An antibody Fv against a DUF559 domain from Piscirickettsia

This site posed the problem of reaching a few nonpolar side chains surrounded by charges. On the target, a DUF559 domain-containing protein from Piscirickettsia, leucines and a tryptophan lay among acidic and basic residues, which are costly to bury without partners. Both the structures and the binding outcomes described here were computed, and none was tested by experiment.

Target sequence: MPSRVSAGERAFKLHCRLEKITLPEQEYRFHKTRKWRFDFAWPDLKIAVEVEGGAYSQGRHTRGKGFEADCEKYNTATESGWRVFRYSTQQVSQYIAIRQLKRVLEKYHVDD

Starting Fv: VH: EVQLVESGGGLVQPGGSLRLSCAASGFSIRYRAMHWVRQAPGKGLEWVAAIDPLEDKTYYADSVKGRFTISADTSKNTAYLQMNSLRAEDTAVYYCSRSSILKALAVWGQGTLVTVSS VL: DIQMTQSPSSLSASVGDRVTITCRASQDIDDSLAWYQQKPGKAPKLLIYSADKLQSGVPSRFSGSRSGTDFTLTISSLQPEDFATYYCQQYDDYPWTFGQGTKVEIK

This is the structural model for those sequences.
Amino acid sequence: MPSRVSAGERAFKLHCRLEKITLPEQEYRFHKTRKWRFDFAWPDLKIAVEVEGGAYSQGRHTRGKGFEADCEKYNTATESGWRVFRYSTQQVSQYIAIRQLKRVLEKYHVDD
Amino acid sequence: EVQLVESGGGLVQPGGSLRLSCAASGFSIRYRAMHWVRQAPGKGLEWVAAIDPLEDKTYYADSVKGRFTISADTSKNTAYLQMNSLRAEDTAVYYCSRSSILKALAVWGQGTLVTVSS
Amino acid sequence: DIQMTQSPSSLSASVGDRVTITCRASQDIDDSLAWYQQKPGKAPKLLIYSADKLQSGVPSRFSGSRSGTDFTLTISSLQPEDFATYYCQQYDDYPWTFGQGTKVEIK
């Protein structure tokens, strides 16, 4: 089966290129035993980005066990020192995501 | 500590070949573009080549296209510059550099000298 | 290819002077312009990226600015350790290109 990339994820990559930001790793596994993945990561900076394609649906993120599984994933990421940024596909398309991430990369001098 | 160490420079005759190495430590070269920049004695800086491992793309200055090949071995955390058909004007100190997340060249090695002379 | 025209090629200045170096791009490069300092026998050191952003660890007396395709590096009060050669460099499009450099010397 060919790999699937949402419109939001494709837009995010394009925005990285337009803003001269190094493309992040895609579908990054951050835990050695659990199958958790970030949509995008800069692992050497411990910055991750999630594009929530189902934010306006009655999908996994709004139901009890799915919500609790997400809580476990993101709390574990936080405990390990990750900075996880989460955006809807609409926020990505509106340039909100990349504008914020560029400020983050500039402000924290995470580069080096 | 983030470091880059070049090696492999030396004296070579015109038409010869040489391979430069750039050993990286303190970060993985998988996540950043690696660059070679050269400086002829008493002259300015000249960008030579880049490799972007995530996009699987290489780029070259016109002066070296077809003669030089940049590559990377992530298992050894090392970038390489294979230089073929060397000419006198290729004589320079060759620096390895890593781009910042915002693309500028923030990390540099101390350089390795390549001398092309009969 | 994008040409970077840097001026002056050299200048003489005294400690405490305000020093200005300019760089002109042959086409629009947005803010994809960096400034480097290089001392004899040493690798270049990044000072400014994105035209006007100060790299971590670089003294605040260094600043960059942009007007269209004209870029300026300013040292507000020159210090003894600032005598060096300075290069601009565009990273908007490959091949990346440097200006020819400006040597800042003691008057």

Numbering is sequential along each chain. Antibody residues are marked heavy or light, and all others belong to the target. Each trial was compared with the reference, the best design up to that point.

At the start, heavy Ile101 in CDR-H3 hydrogen-bonded through its backbone to Thr22 and lay against Trp42, Leu45 and Leu105. Around it, salt bridges joined heavy Arg30 to Glu25, heavy Arg32 to Asp44 and Asp111, heavy Glu55 to Arg17, and light Asp92 to Lys20.

The first trial, light L54M, changed a CDR-L2 leucine that only grazed His109. Predicted binding stayed about the same, and the reference stood. The methionine found no lasting contact, so little seemed to depend on this position.

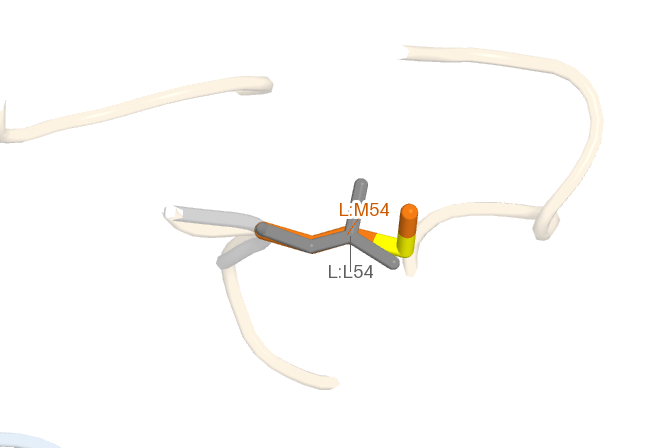
Light L54M, with no target residue near enough to draw; close-ups show the old side chain in gray, the new one in orange and target residues in blue. Here and below, any dashes link polar atoms that lie close in one sampled model; the text goes by what most predictions agree on, which may be fewer bonds.

Heavy L102F replaced a CDR-H3 leucine resting on the helix residues Leu105 and Glu106. It was predicted to boost binding and became the reference. The phenylalanine kept both contacts and added Ile21 and His109, while the backbone of heavy Ile101 gained a hydrogen bond to Asp112. The broader ring probably covered nonpolar surface that leucine had left open.

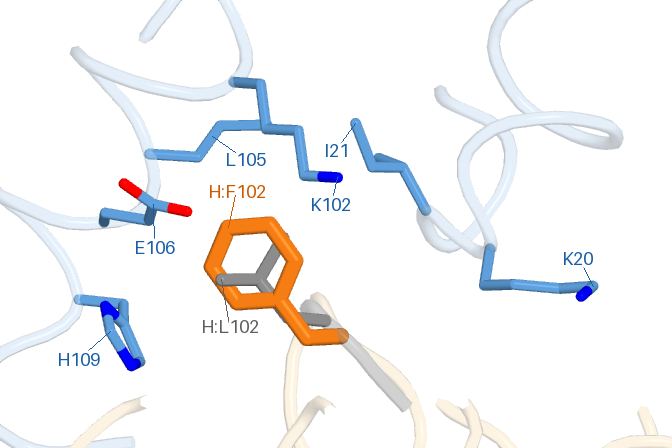
Heavy L102F with Ile21, Leu105, Glu106 and His109.

Heavy S100N altered a serine in the same loop that made a backbone hydrogen bond to Thr22. A boost in binding was predicted, and the mutation was carried forward. The asparagine gave up that bond and leaned on Asp112, and light Gln55 picked up a hydrogen bond to the Asp112 backbone. Together they may have steadied the target's C-terminal tail.

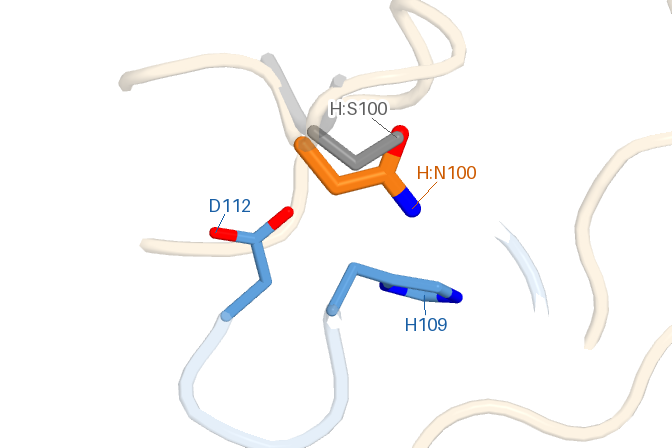
Heavy S100N with His109 and Asp112.

In heavy F102D, aspartate replaced the ring lying across Ile21, Leu105, Glu106 and His109. This was predicted to diminish binding sharply and was dropped. The complex could no longer be modelled reliably, so there were no new contacts to read. A short carboxylate presumably lost the nonpolar packing and brought like charge near Glu106.

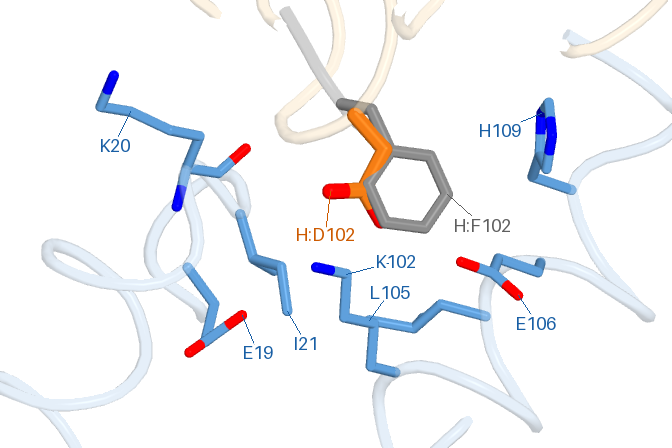
Heavy F102D laid onto the reference pose, with Ile21, Leu105, Glu106 and His109.

Heavy R32T + K103G changed the CDR-H1 arginine now bridging Asp44 and Asp112, and a CDR-H3 lysine lying against Lys20. The pair was predicted to diminish binding severely, so the reference stayed. No dependable binding arrangement emerged. Lost salt bridges or a loop loosened by glycine could each have been responsible.

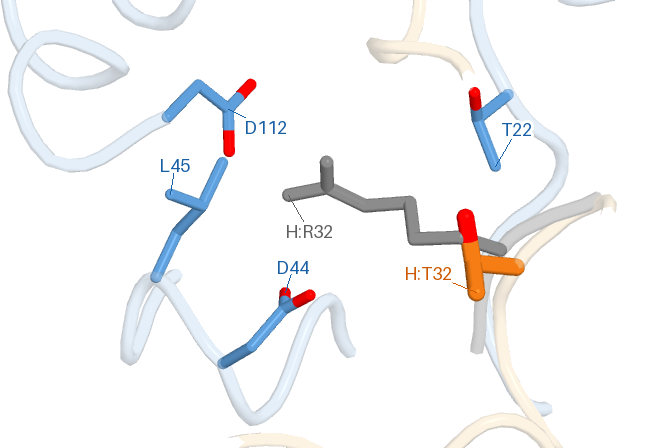
Heavy R32T laid onto the reference pose, with Thr22, Asp44, Leu45 and Asp112.

Heavy D52N neutralized a CDR-H2 aspartate that had no persistent partner on the target. It left predicted binding essentially unchanged and was not kept. The asparagine made no lasting contact either, suggesting that this charge mattered little.

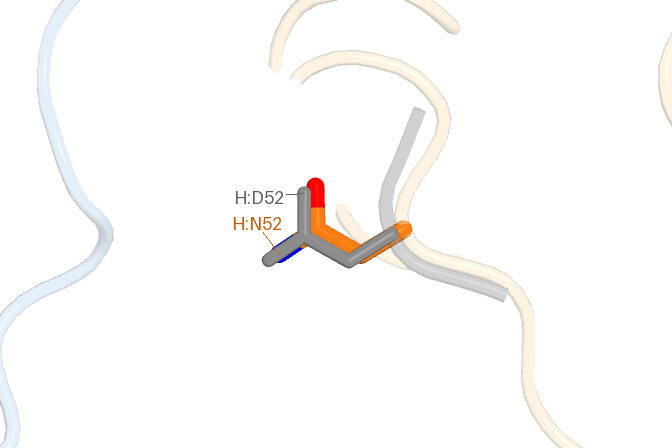
Heavy D52N, with no target residue near enough to draw.

Heavy I101V shortened the isoleucine that touched Thr22, Trp42, Leu45, Leu105 and His109 and bonded through its backbone to Thr22 and Asp112. The prediction hardly moved, and isoleucine stayed. Valine no longer packed against Thr22 but kept the backbone bonds to it and the other packing, while its bond to the tail shifted to Asp111. A smaller beta-branched residue apparently did much the same job.

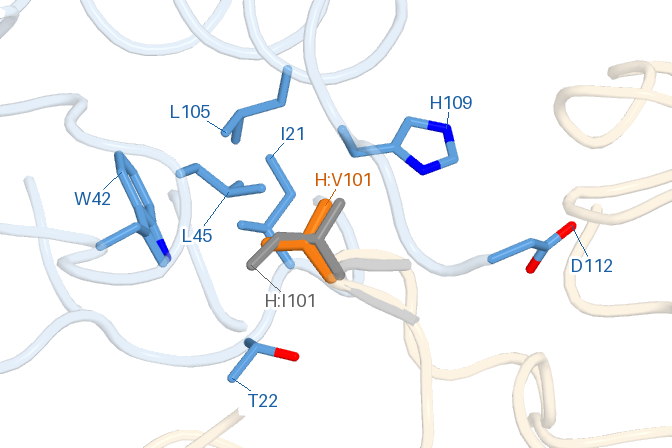
Heavy I101V with Thr22, Trp42, Leu45, Leu105 and His109.

Heavy N100R put arginine in place of the asparagine leaning on Asp112. Binding was predicted to diminish greatly, and the mutation was discarded. The arginine touched Asp112 without forming a salt bridge, hydrogen-bonded to His109 and restored the backbone bond to Thr22. However, light Tyr49 lost its packing on His109, and light Ser56 lost its hold on Val110. The long side chain probably crowded the tail away from the light chain.

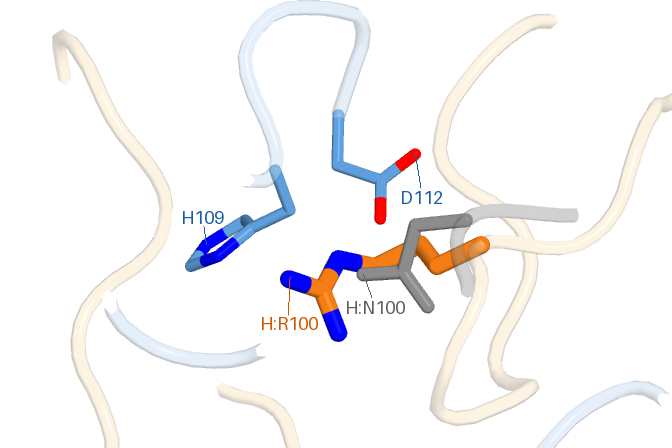
Heavy N100R with His109 and Asp112.

Heavy I101L + light Y49W changed the isoleucine among Trp42, Leu45 and Leu105, along with a framework tyrosine that packed against and hydrogen-bonded to His109. Together they were predicted to diminish binding steeply, and neither was kept. The tryptophan preserved both interactions with His109. The leucine kept its backbone bonds but packed only on Leu45 and Leu105, and new bonds elsewhere, including a light Asp30 salt bridge to Lys20, did not compensate. Leucine's different branching may have fitted poorly, although the tryptophan could have shared the blame.

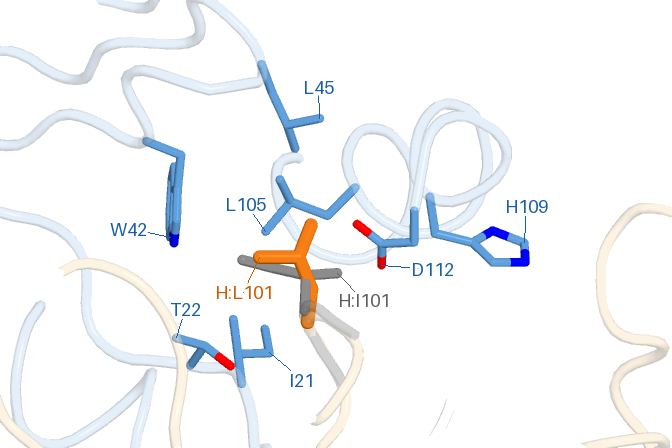
Heavy I101L with Thr22, Trp42, Leu45, Leu105 and His109.

Heavy F102Y added a hydroxyl to the ring covering Ile21, Leu105, Glu106 and His109. It was predicted to diminish binding, so phenylalanine remained. The tyrosine hydrogen-bonded to the Lys102 backbone but lost Leu105 and His109, and light Gln55 let go of Asp112. Satisfying the hydroxyl likely drew the ring out of its nonpolar seat.

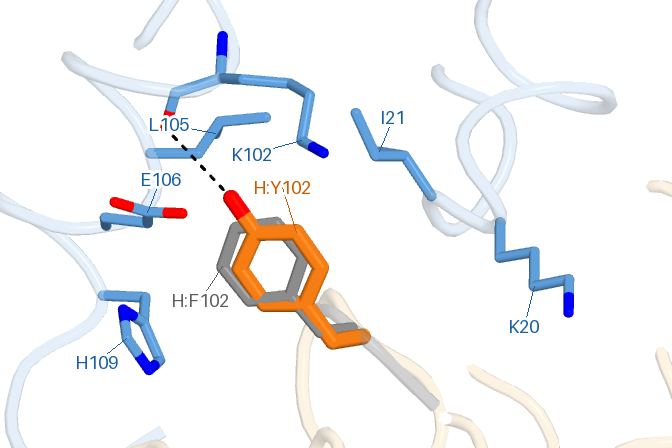
Heavy F102Y with Ile21, Lys102, Leu105, Glu106 and His109.

Light Y49R exchanged the framework tyrosine on His109 for arginine. Predicted binding was comparable, and the reference held. The arginine merely brushed Glu106, and light Gln55 and light Ser56 lost their bonds to the tail, while heavy Asn100 gained a backbone bond to Thr22. The contacts did not readily explain why these losses cost so little.

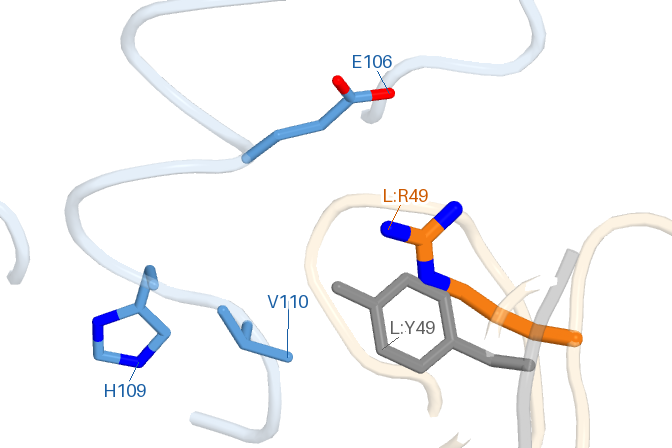
Light Y49R with Glu106, His109 and Val110.

Heavy S99E + K103L changed two CDR-H3 residues, a serine just within reach of Thr22 and the lysine against Lys20. The combination was predicted to boost binding and became the reference. The glutamate only skimmed Thr22 and Asp112, whereas the leucine packed on Lys20, Ile21 and Thr22. Heavy Glu55 also gained a salt bridge to Lys13. Replacing a positive charge beside Lys20 with nonpolar bulk was a plausible cause, but neither mutation was tested alone.

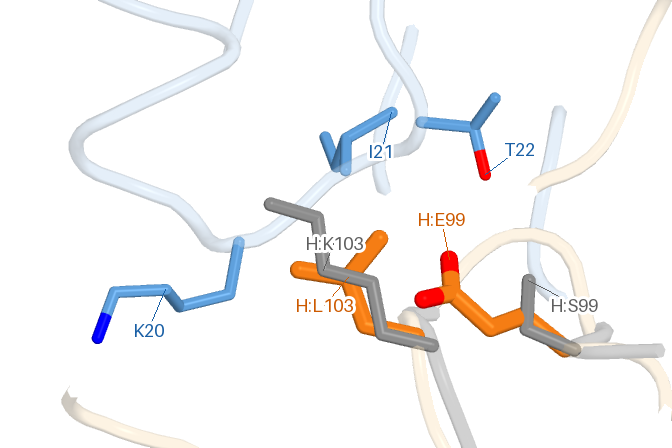
Heavy S99E + K103L with Lys20, Ile21 and Thr22.

Heavy I101F brought a ring to the isoleucine's place among Thr22, Trp42, Leu45, Leu105 and His109. Diminished binding was predicted, and it was set aside. The phenylalanine kept the backbone bonds and packed on Asp112 but lost Leu105, and heavy Leu103 came off Thr22. The ring was probably too bulky to settle as isoleucine and valine had.

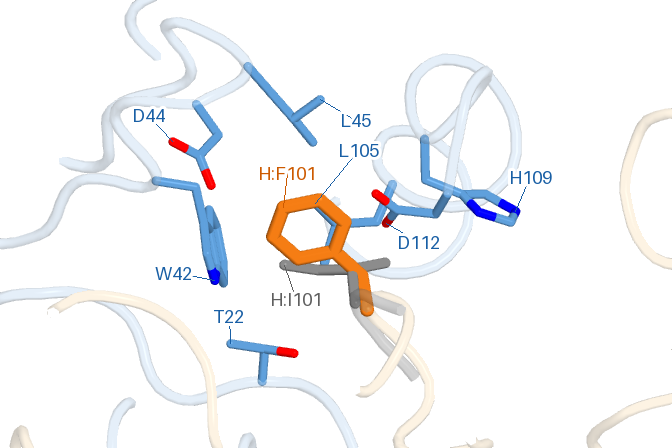
Heavy I101F with Thr22, Trp42, Leu45, Leu105 and Asp112.

Light S32A removed a CDR-L1 hydroxyl from a residue hydrogen-bonded to Lys20. No appreciable change in binding was predicted, and serine was retained. Alanine packed against Lys20 instead, suggesting that the hydrogen bond had been worth little more than simple contact.

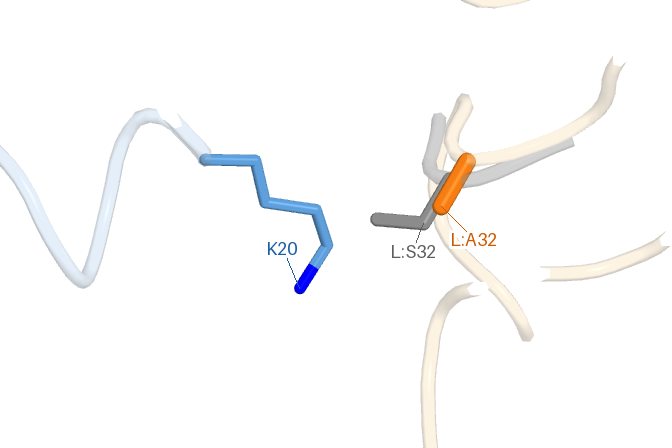
Light S32A with Lys20.

Heavy S28N changed a CDR-H1 serine that stood clear of the target. Predicted binding remained level, leaving the reference in place. The asparagine also stayed clear, and the shifts elsewhere, heavy Leu54 meeting Leu23 and heavy Tyr31 leaving Asp44, apparently mattered little.

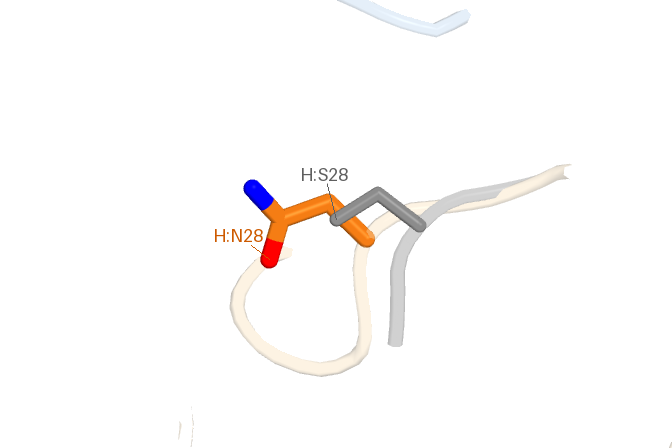
Heavy S28N, with no target residue near enough to draw.

Heavy R32N + light K53H changed the arginine that lay on Thr22 and bridged Asp44 and Asp112, plus a CDR-L2 lysine with only a glancing contact to Glu106. The pair was predicted to diminish binding drastically and was not adopted. No trustworthy model of the complex resulted. Both variants lacking heavy Arg32 had now ended this way, which pointed to its salt bridges, though each carried a second mutation.

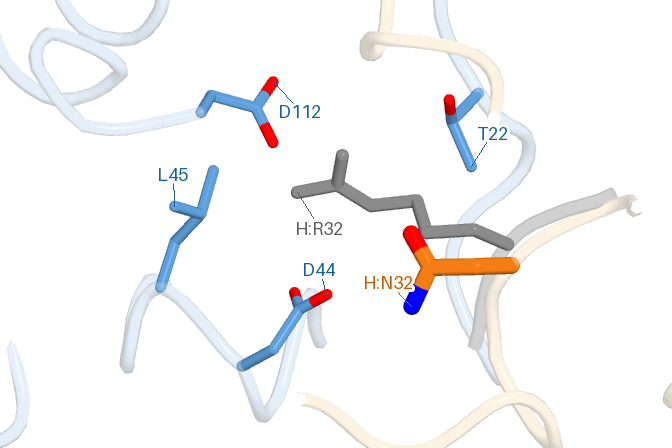
Heavy R32N laid onto the reference pose, with Thr22, Asp44, Leu45 and Asp112.

The best design overall carried heavy S99E + S100N + L102F + K103L, all in CDR-H3. Its interface was modelled with confidence, and it was predicted to bind far better than the starting Fv.

Final Fv: VH: EVQLVESGGGLVQPGGSLRLSCAASGFSIRYRAMHWVRQAPGKGLEWVAAIDPLEDKTYYADSVKGRFTISADTSKNTAYLQMNSLRAEDTAVYYCSRENIFLALAVWGQGTLVTVSS VL: DIQMTQSPSSLSASVGDRVTITCRASQDIDDSLAWYQQKPGKAPKLLIYSADKLQSGVPSRFSGSRSGTDFTLTISSLQPEDFATYYCQQYDDYPWTFGQGTKVEIK

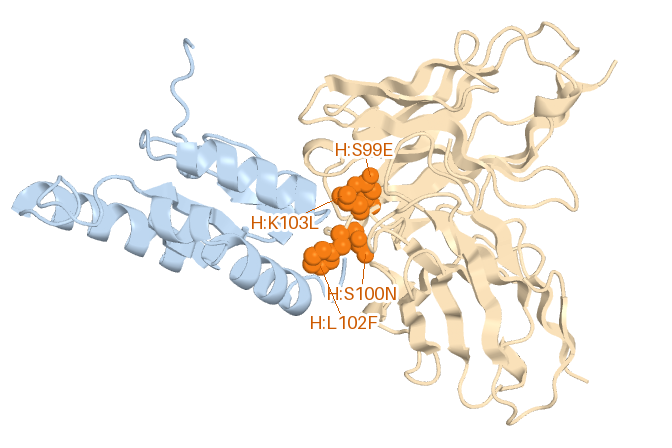
The whole final complex, with the target in pale blue, the binder in pale orange and side chains that differ from the start as orange spheres.

The predictions favored a nonpolar CDR-H3 tip held to Thr22 by backbone hydrogen bonds. Heavy position 101 suited isoleucine or valine against Trp42, Leu45 and Leu105, and heavy position 102 suited phenylalanine spanning Ile21 and the Leu105 helix. Heavy position 100 did best with a compact, neutral asparagine beside Asp112, and leucine at heavy 103 was favored in company with glutamate at heavy 99. Around this core, the best design kept complementary charges facing Lys13, Arg17, Lys20 and Glu25, with heavy Arg32 between Asp44 and Asp112. The predictions argued against a ring at heavy 101, a hydroxyl or acid at heavy 102, a long side chain at heavy 100 and, less certainly, leucine at heavy 101 or removal of heavy Arg32.